The target is vacuolar protein sorting-associated protein Ist1, from Basidiomycota.

Target sequence: MPRWNGARTKIQLKLAIQRARMLQEKKESLAKQARREIADLVQRGKMETAHVKTESLIMEDVHIELLELLELYCETLHARFALLELNTTEPEDAVKEPLMGLLHAAHRTELPELHVLRDMLAARYGAELAQAALDNADECVSPRVTKKLAFHMPPEELVHAYLSEICKAYEVPFGDDVETGTEVVQGGNEGATATDAADAPEKAAPSAPADTSPPAAAAPSEWDALMNRFAALKKRS

Starting minibinder: MSPEVRQNLRNVVEIGREAVAYLRRTEGASASESDRDFWASTERALDELERMVENGETPAEDFIFSVVDDIFLL

Computed backbone of the complex, before any changes:
């Protein structure tokens, strides 16, 4: 294990921050392209394909949220770098959350700069702490990180909400906007229209089940974060 | 090129110059000719990246990541 080099680690933090920003920008651009493709699929009546692509888009948005969080952790460690240089065996409280989050999650990203940074931080605090972070021993890693990593299947209500907002943003009829049988002849490709419009109207703006507890697949904070992100993109398109 | 991408590339240039300046200060007297050549090559790549960014040119993605890799290998 290489010796701790504070000056190199500080530069590595800046590089990791910058690389994470560049990756986020690329992923946001790809997500915008994917939304347009989904809207086109709905307009052409290819609802099953649109649904599957929307699931993938949601999963990618969660990954972007993770990258944003890990970047914030790097920024926090950079701003508080003097605390990493103290001669202590345990991290100070003010750097503990970002440290444990990076030790736990860096290898779940495709960023070599985060992988190397994780190794430098492990060298600073020792393999025992790094292993405890990796294992989330005693819940030492913030749920902000672990909930994003555990997100595997978007609930149907979230997929429908995404589809609804995408179609609204691109002015494509979806759900209860799709007309009755009289315009079935209009598009020629009306299969999705005939099947979907009548059946799903109660999902409007998550008048979804009044019970409000989301399915176990999505914590309320993850749902809110994803919908806020999507609402912000609607304003910009 | 978007304003965010432009600023990201300016940040890469700044980070790279900081890294090379650090090495020149701390290891310059003992550095090998190969090390000094690599530092100089990295500085030239950073200068070219900066030139493209300031002239509104969009650098090829491969060039951008080669510069990032050079900084990483310092």
């Amino acid at each position: 294990m290489p010796r701790w080099n504070g000056a190199r680690t500080k530069i590595q933090l800046k590089l990791a921050i910058q690389r994470a920003r560049m990756l986020q920008e690329k992923k946001e651009s790809l997500a915008k392209q994917a939304r347009r493709e989904i809207a086109d699929l709905v307009q052409r009546g290819k609802m099953e394909t649109a649904h599957v692509k929307t699931e993938s888009l949601i999963m990618e948005d969660v990954h972007i949220e993770l990258l944003e969080l890990l970047e914030l952790y790097c920024e926090t460690l950079h701003a508080r770098f003097a605390l990493l240089e103290l001669n202590t065996t345990e991290p100070e409280d003010a750097v503990k959350e970002p440290l444990m989050g990076l030790l736990h999650a860096a290898h779940r990203t495709e960023l070599p700069e985060l992988h190397v940074l994780r190794d430098m931080l492990a060298a600073r605090y020792g393999a025992e702490l790094a292993q405890a972070a990796l294992d989330n021993a005693d819940e030492c890693v913030s749920p902000r990180v672990t909930k994003k990593l555990a997100f595997h299947m978007p609930p149907e209500e979230l997929v429908h909400a995404y589809l609804s907002e995408i179609c609204k943003a691109y002015e494509v009829p979806f759900g209860d906007d799709v007309e009755t049988g009289t315009e079935v002849v209009q598009g020629g490709n009306e299969g999705a229209t005939a099947t979907d419009a009548a059946d799903a109207p109660e999902k409007a703006a998550p008048s979804a089940p009044a019970d409000t507890s989301p399915p176990a697949a999505a914590a309320p904070s993850e749902w809110d974060a994803l919908m806020n992100r999507f609402a912000a993109l609607k304003k910009r398109s | 090129m978007s304003p965010e991408v432009r600023q990201n590339l300016r940040n890469v240039v700044e980070i790279g110059r900081e890294a090379v300046a650090y090495l020149r200060r701390t290891e310059g007297a003992s550095a090998s000719e190969s090390d000094r050549d690599f530092w100089a090559s990295t500085e030239r790549a950073l200068d070219e990246l900066e030139r493209m960014v300031e002239n509104g040119e969009t650098p090829a993605e491969d060039f951008i990541f080669s510069v990032v890799d050079d900084i990483f290998l310092l």

All structures and outcomes here come from computation, not from measurement.

The first step is A19R, in binder helix 1, where Ala19 rests against the target's Ile11. Of the two, the starting design and the A19R variant, the better predicted binder is by far the starting design, which remains the parent. The variant cannot be placed reliably on the target. A long, charged side chain probably does not fit where a methyl group meets a hydrophobic surface.

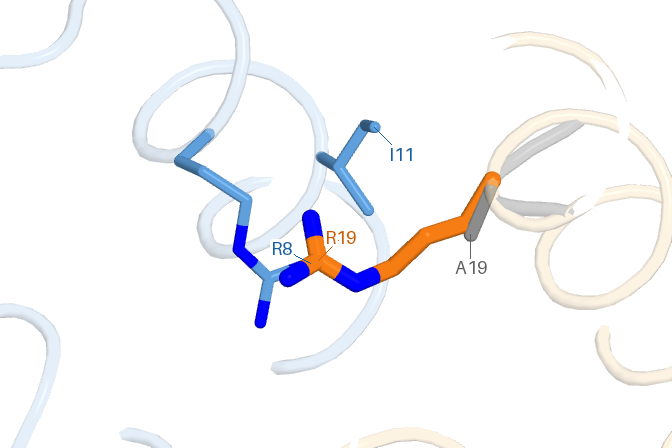
A19R overlaid on the parent's pose near target Arg8 and Ile11, with the old side chain gray, the new one orange and target residues blue. Only one of the repeated predictions is pictured each time, with dashes for its possible hydrogen bonds; some don't hold up in repeat predictions, and the text doesn't count them.

N8I replaces a helix 1 asparagine that hydrogen-bonds to target Gln18 and lies against Gln18 and Met22. Scored against the target, the variant shows a predicted gain in affinity and becomes the parent. Ile8 gives up the hydrogen bonds but covers target Gln18, Arg21 and Met22, and binder Ile64 also reaches Met22. Nonpolar contact with the methionine and its neighbours' carbon chains seems worth more here than polar pairing.

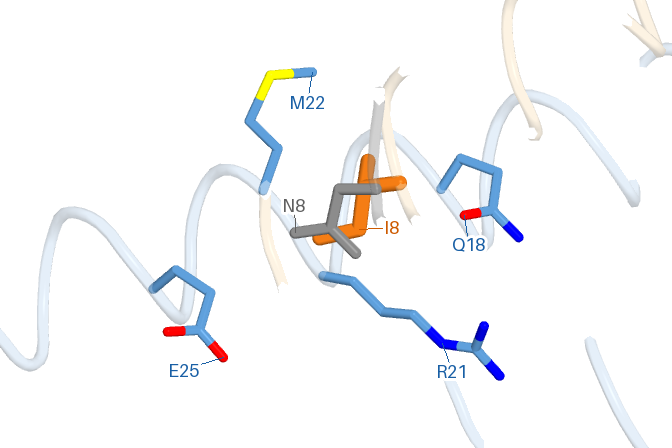
N8I with target Gln18, Arg21, Met22 and Glu25.

V68S is in helix 3, where Val68 only grazes target Leu15 and Glu113. Under this variant, interaction with the target is predicted to be favoured, and the substitution is kept. Ser68 sits against Glu113 and hydrogen-bonds to it, while binder Glu4 meets target Glu25. The hydroxyl likely gives a useful partner to a position where valine reaches very little.

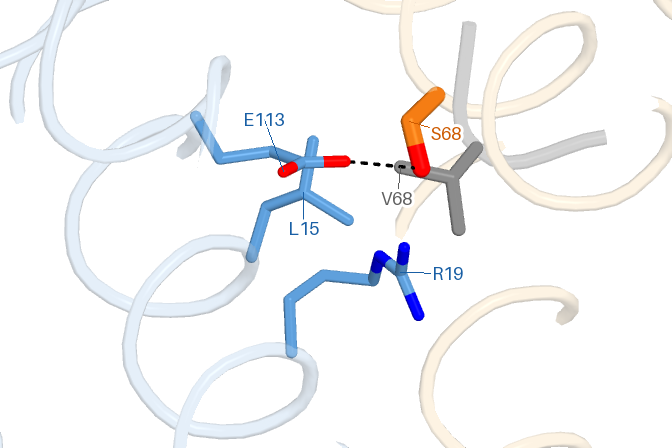
V68S with target Leu15, Arg19 and Glu113.

I8N restores asparagine where Ile8 contacts target Gln18, Arg21 and Met22. With I8N, this binder is expected to hold the target more loosely, so Ile8 stays. Asn8 still touches Arg21 and Met22 but no longer engages Gln18, again suggesting that this patch prefers a larger nonpolar surface.

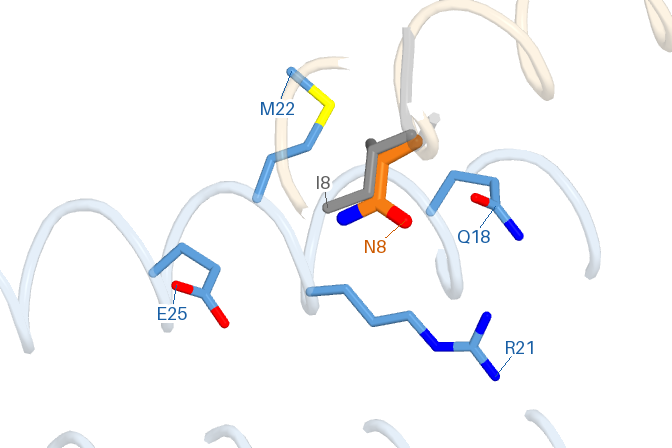
I8N with target Gln18, Arg21, Met22 and Glu25.

E4Q removes the charge from Glu4, which sits early in helix 1 against the equally negative target Glu25. Between the parent and the E4Q variant, neither is the better predicted binder, and the parent stands. Gln4 scarcely reaches Glu25, so any relief of repulsion may be offset by lost contact.

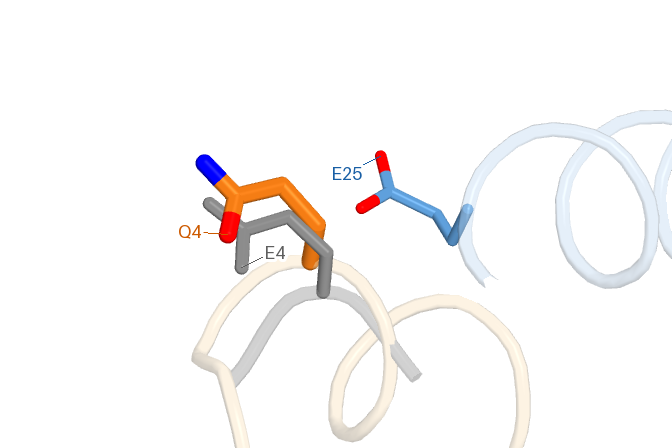
E4Q beside target Glu25.

N11E alters a helix 1 asparagine that leans on target Gln18 and hydrogen-bonds to it. Variant N11E, scored against the target, shows a large loss in predicted affinity and is dropped. No dependable bound structure emerges, so the cause is uncertain. Glutamate is longer, charged and unable to donate a side-chain hydrogen bond, any of which could spoil the pairing with Gln18.

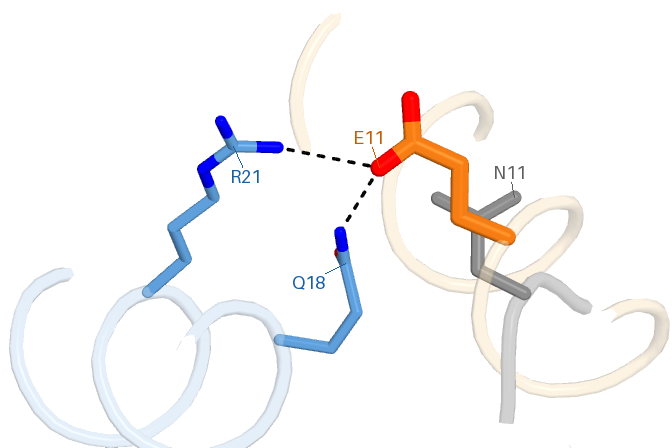
N11E with target Gln18 and Arg21.

F72R changes a residue late in helix 3, where the parent's Phe72 lies on target Val116 and Met120. Under F72R, the modelled interaction is favoured, and the variant becomes the parent. Arg72 runs along target Pro112, Glu113 and Val116. Helix 1 contacts shift too: binder Glu18 meets target Ile11, binder Tyr22 touches target Arg8 and hydrogen-bonds to Asn5, and binder Glu4 and Val5 leave target Glu25. Arginine plausibly suits this mixed surface, offering a carbon stem to the nonpolar residues and a positive charge near Glu113.

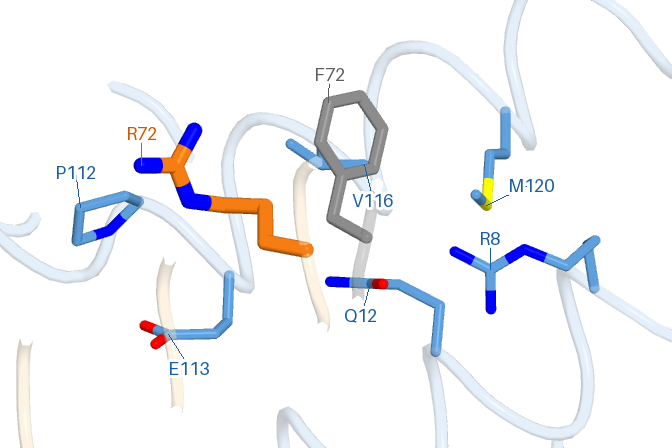
F72R with target residues including Pro112, Glu113, Val116 and Met120.

E4N shortens and neutralises binder Glu4, which now only brushes target Glu25. With E4N, the binder is predicted to bind much like the parent, and Glu4 is retained. Asn4 contacts Glu25 and hydrogen-bonds to it, while binder Phe65 loses touch with target Arg19. These changes may cancel, or a hydrogen bond at the rim may simply be worth little.

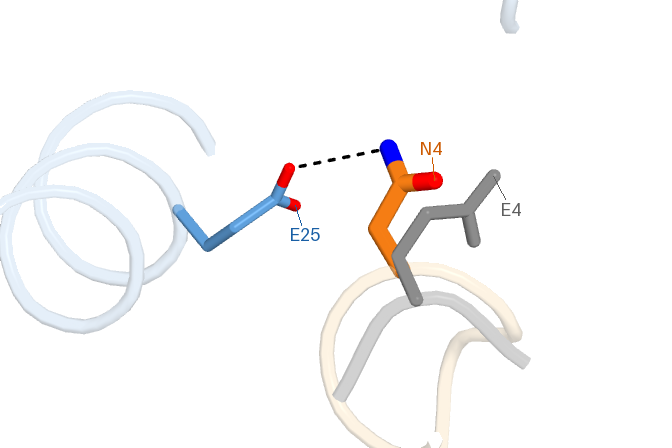
E4N beside target Glu25.

F65D puts an acid in helix 3 where the Phe65 ring leans on target Arg19. Of the parent and the F65D variant, the better computed binder is the variant, which is carried forward. Asp65 forms a salt bridge with Arg19, and binder Glu4 and Val5 return to target Glu25, bringing the glutamates close again. Arg19 appears better served by an opposite charge than by an aromatic face.

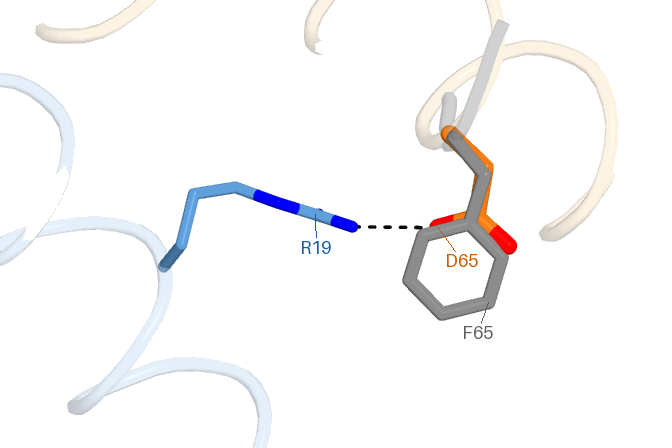
F65D beside target Arg19.

V12L enlarges a helix 1 valine that touches target Gln18. Scored against the target, V12L gives essentially no change in predicted affinity and is not kept. Leu12 exchanges the Gln18 contact for a glancing one with target Leu15, so the extra carbon apparently finds no pocket to fill.

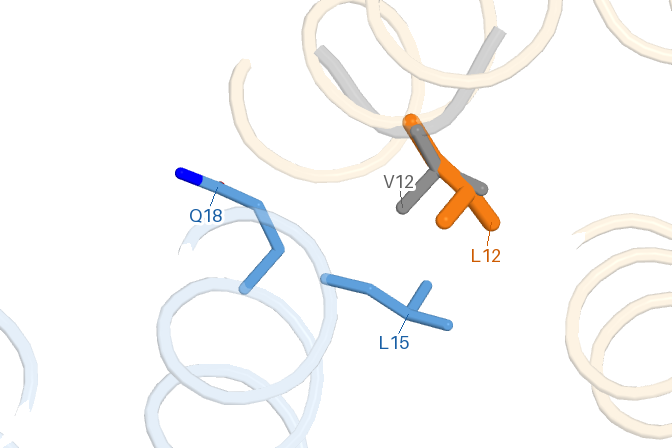
V12L with target Leu15 and Gln18.

S68F replaces the helix 3 serine, which in this parent rests on target Arg19 and hydrogen-bonds to both Arg19 and Glu113. Under S68F, interaction with the target is expected to be favoured, making this the new parent. Phe68 spreads across target Leu15, Gln18 and Arg19. Binder Arg72 gains a salt bridge with Glu113, and binder Val5 reaches target Met22 as Ile64 leaves it. The ring probably fills space that neither valine nor serine could, while Arg72 takes over as the partner of Glu113.

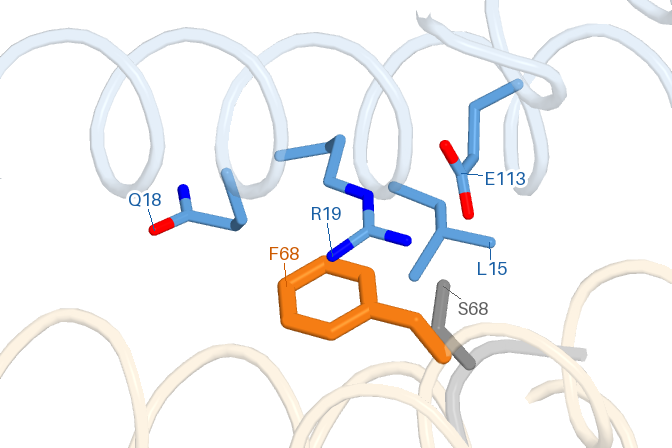
S68F with target Leu15, Gln18, Arg19 and Glu113.

I8Y places an aromatic ring where binder Ile8 covers target Gln18, Arg21 and Met22. Of the parent and the I8Y variant, neither is predicted to bind better, so Ile8 remains. Tyr8 keeps Arg21 and Met22 but loses Gln18. Binder Ile64 and Phe68 replace Val5 on Met22, and Phe68 also touches target Glu113. The site seems to accept either shape of bulky, largely nonpolar side chain.

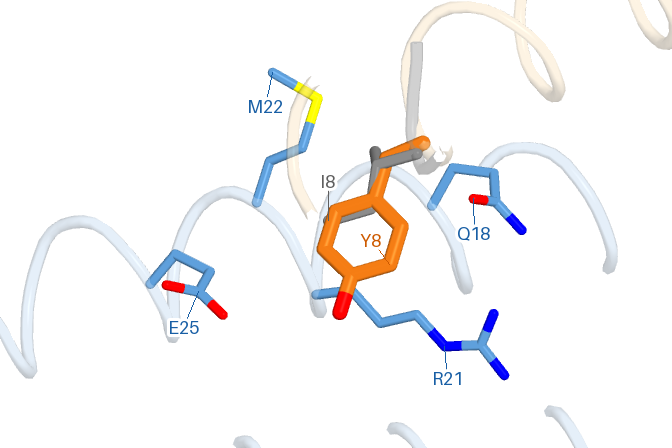
I8Y with target Gln18, Arg21, Met22 and Glu25.

F68I swaps the helix 3 ring lying across target Leu15, Gln18 and Arg19 for a branched aliphatic chain. With F68I, modelled binding is about as tight as the parent's, and Phe68 stays. Ile68 contacts target Leu15, Arg19 and Glu113, and binder Glu61 settles against target Lys26. Enough reach to cover Leu15 and Arg19, which the shorter valine lacked in an earlier parent, likely matters more than aromaticity.

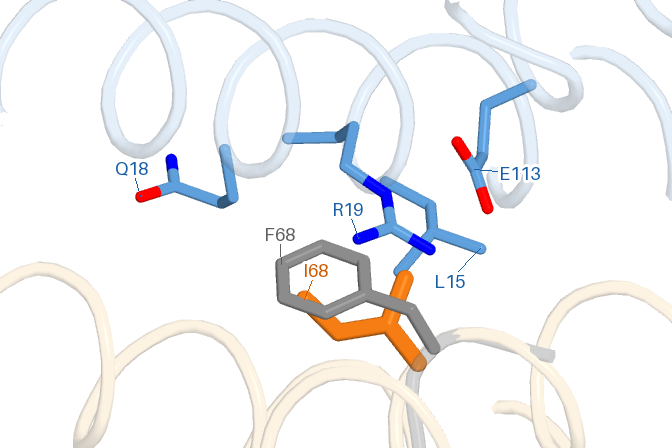
F68I with target Leu15, Gln18, Arg19 and Glu113.

L23W adds bulk late in helix 1, where Leu23 only skims target Arg8. Under this variant, the predicted interaction is essentially unaffected, and the parent is unchanged. Trp23 lies against Arg8, and binder Ile71 gains a backbone hydrogen bond with target Gln12. The contacts do not explain why these additions bring no benefit.

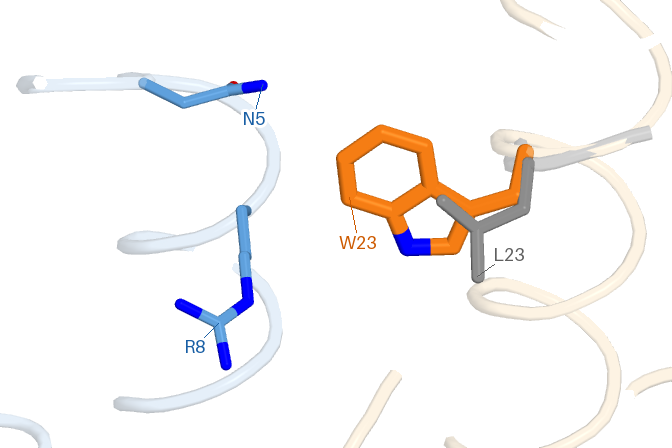
L23W with target Asn5 and Arg8.

The E18Q step neutralises binder Glu18, a helix 1 residue that touches target Ile11 and forms a salt bridge with Lys14. Scored against the target, the variant shows no real change in computed affinity, so Glu18 is kept. The new glutamine leaves Ile11 but hydrogen-bonds to Lys14, which suggests that a neutral polar partner is enough for this lysine.

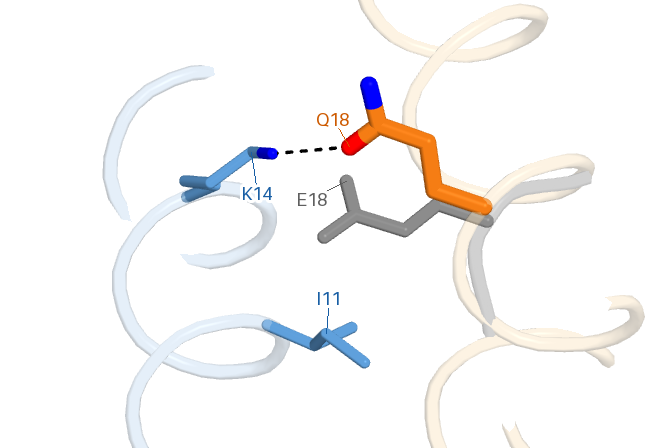
E18Q with target Ile11 and Lys14.

The best design overall is the parent established by S68F. It carries N8I/F65D/V68F/F72R relative to the start and is predicted to bind far better, with a confidently modelled interface.

Final sequence: MSPEVRQILRNVVEIGREAVAYLRRTEGASASESDRDFWASTERALDELERMVENGETPAEDFIDSVFDDIRLL

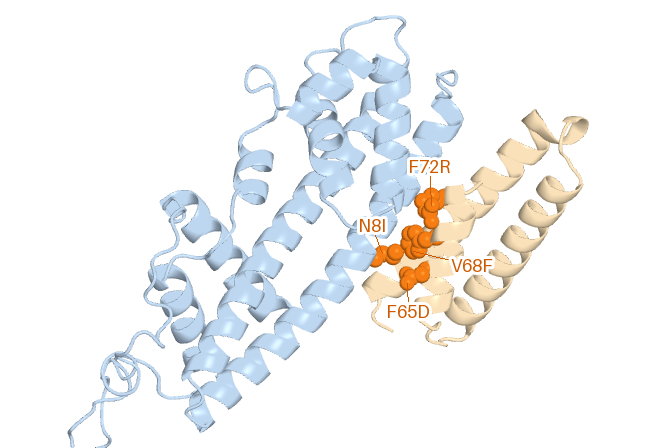
The final complex, with the target pale blue, the binder pale orange and the side chains that differ from the start as orange spheres.

Against this target, the predictions favour a pair of helices that cover the surface around target Ile11, Leu15, Gln18 and Met22 and match the charges beside it. On binder helix 1, they favour a bulky, largely nonpolar residue at position 8, either isoleucine or tyrosine. They also favour keeping Asn11 to hydrogen-bond with target Gln18 and the small Ala19 against target Ile11. Binder Ile15 and Ile71 both rest on target Leu15, though neither is varied here.

On helix 3, the preferred set is aspartate at 65 opposite target Arg19, phenylalanine or isoleucine at 68 over target Leu15 and Arg19, and arginine at 72 beside target Glu113. The substitutions tried at binder positions 4, 12, 18 and 23 make little predicted difference. The predictions disfavour asparagine at 8, valine or serine at 68 and phenylalanine at 65 or 72, and they weigh most heavily against arginine at 19 and glutamate at 11.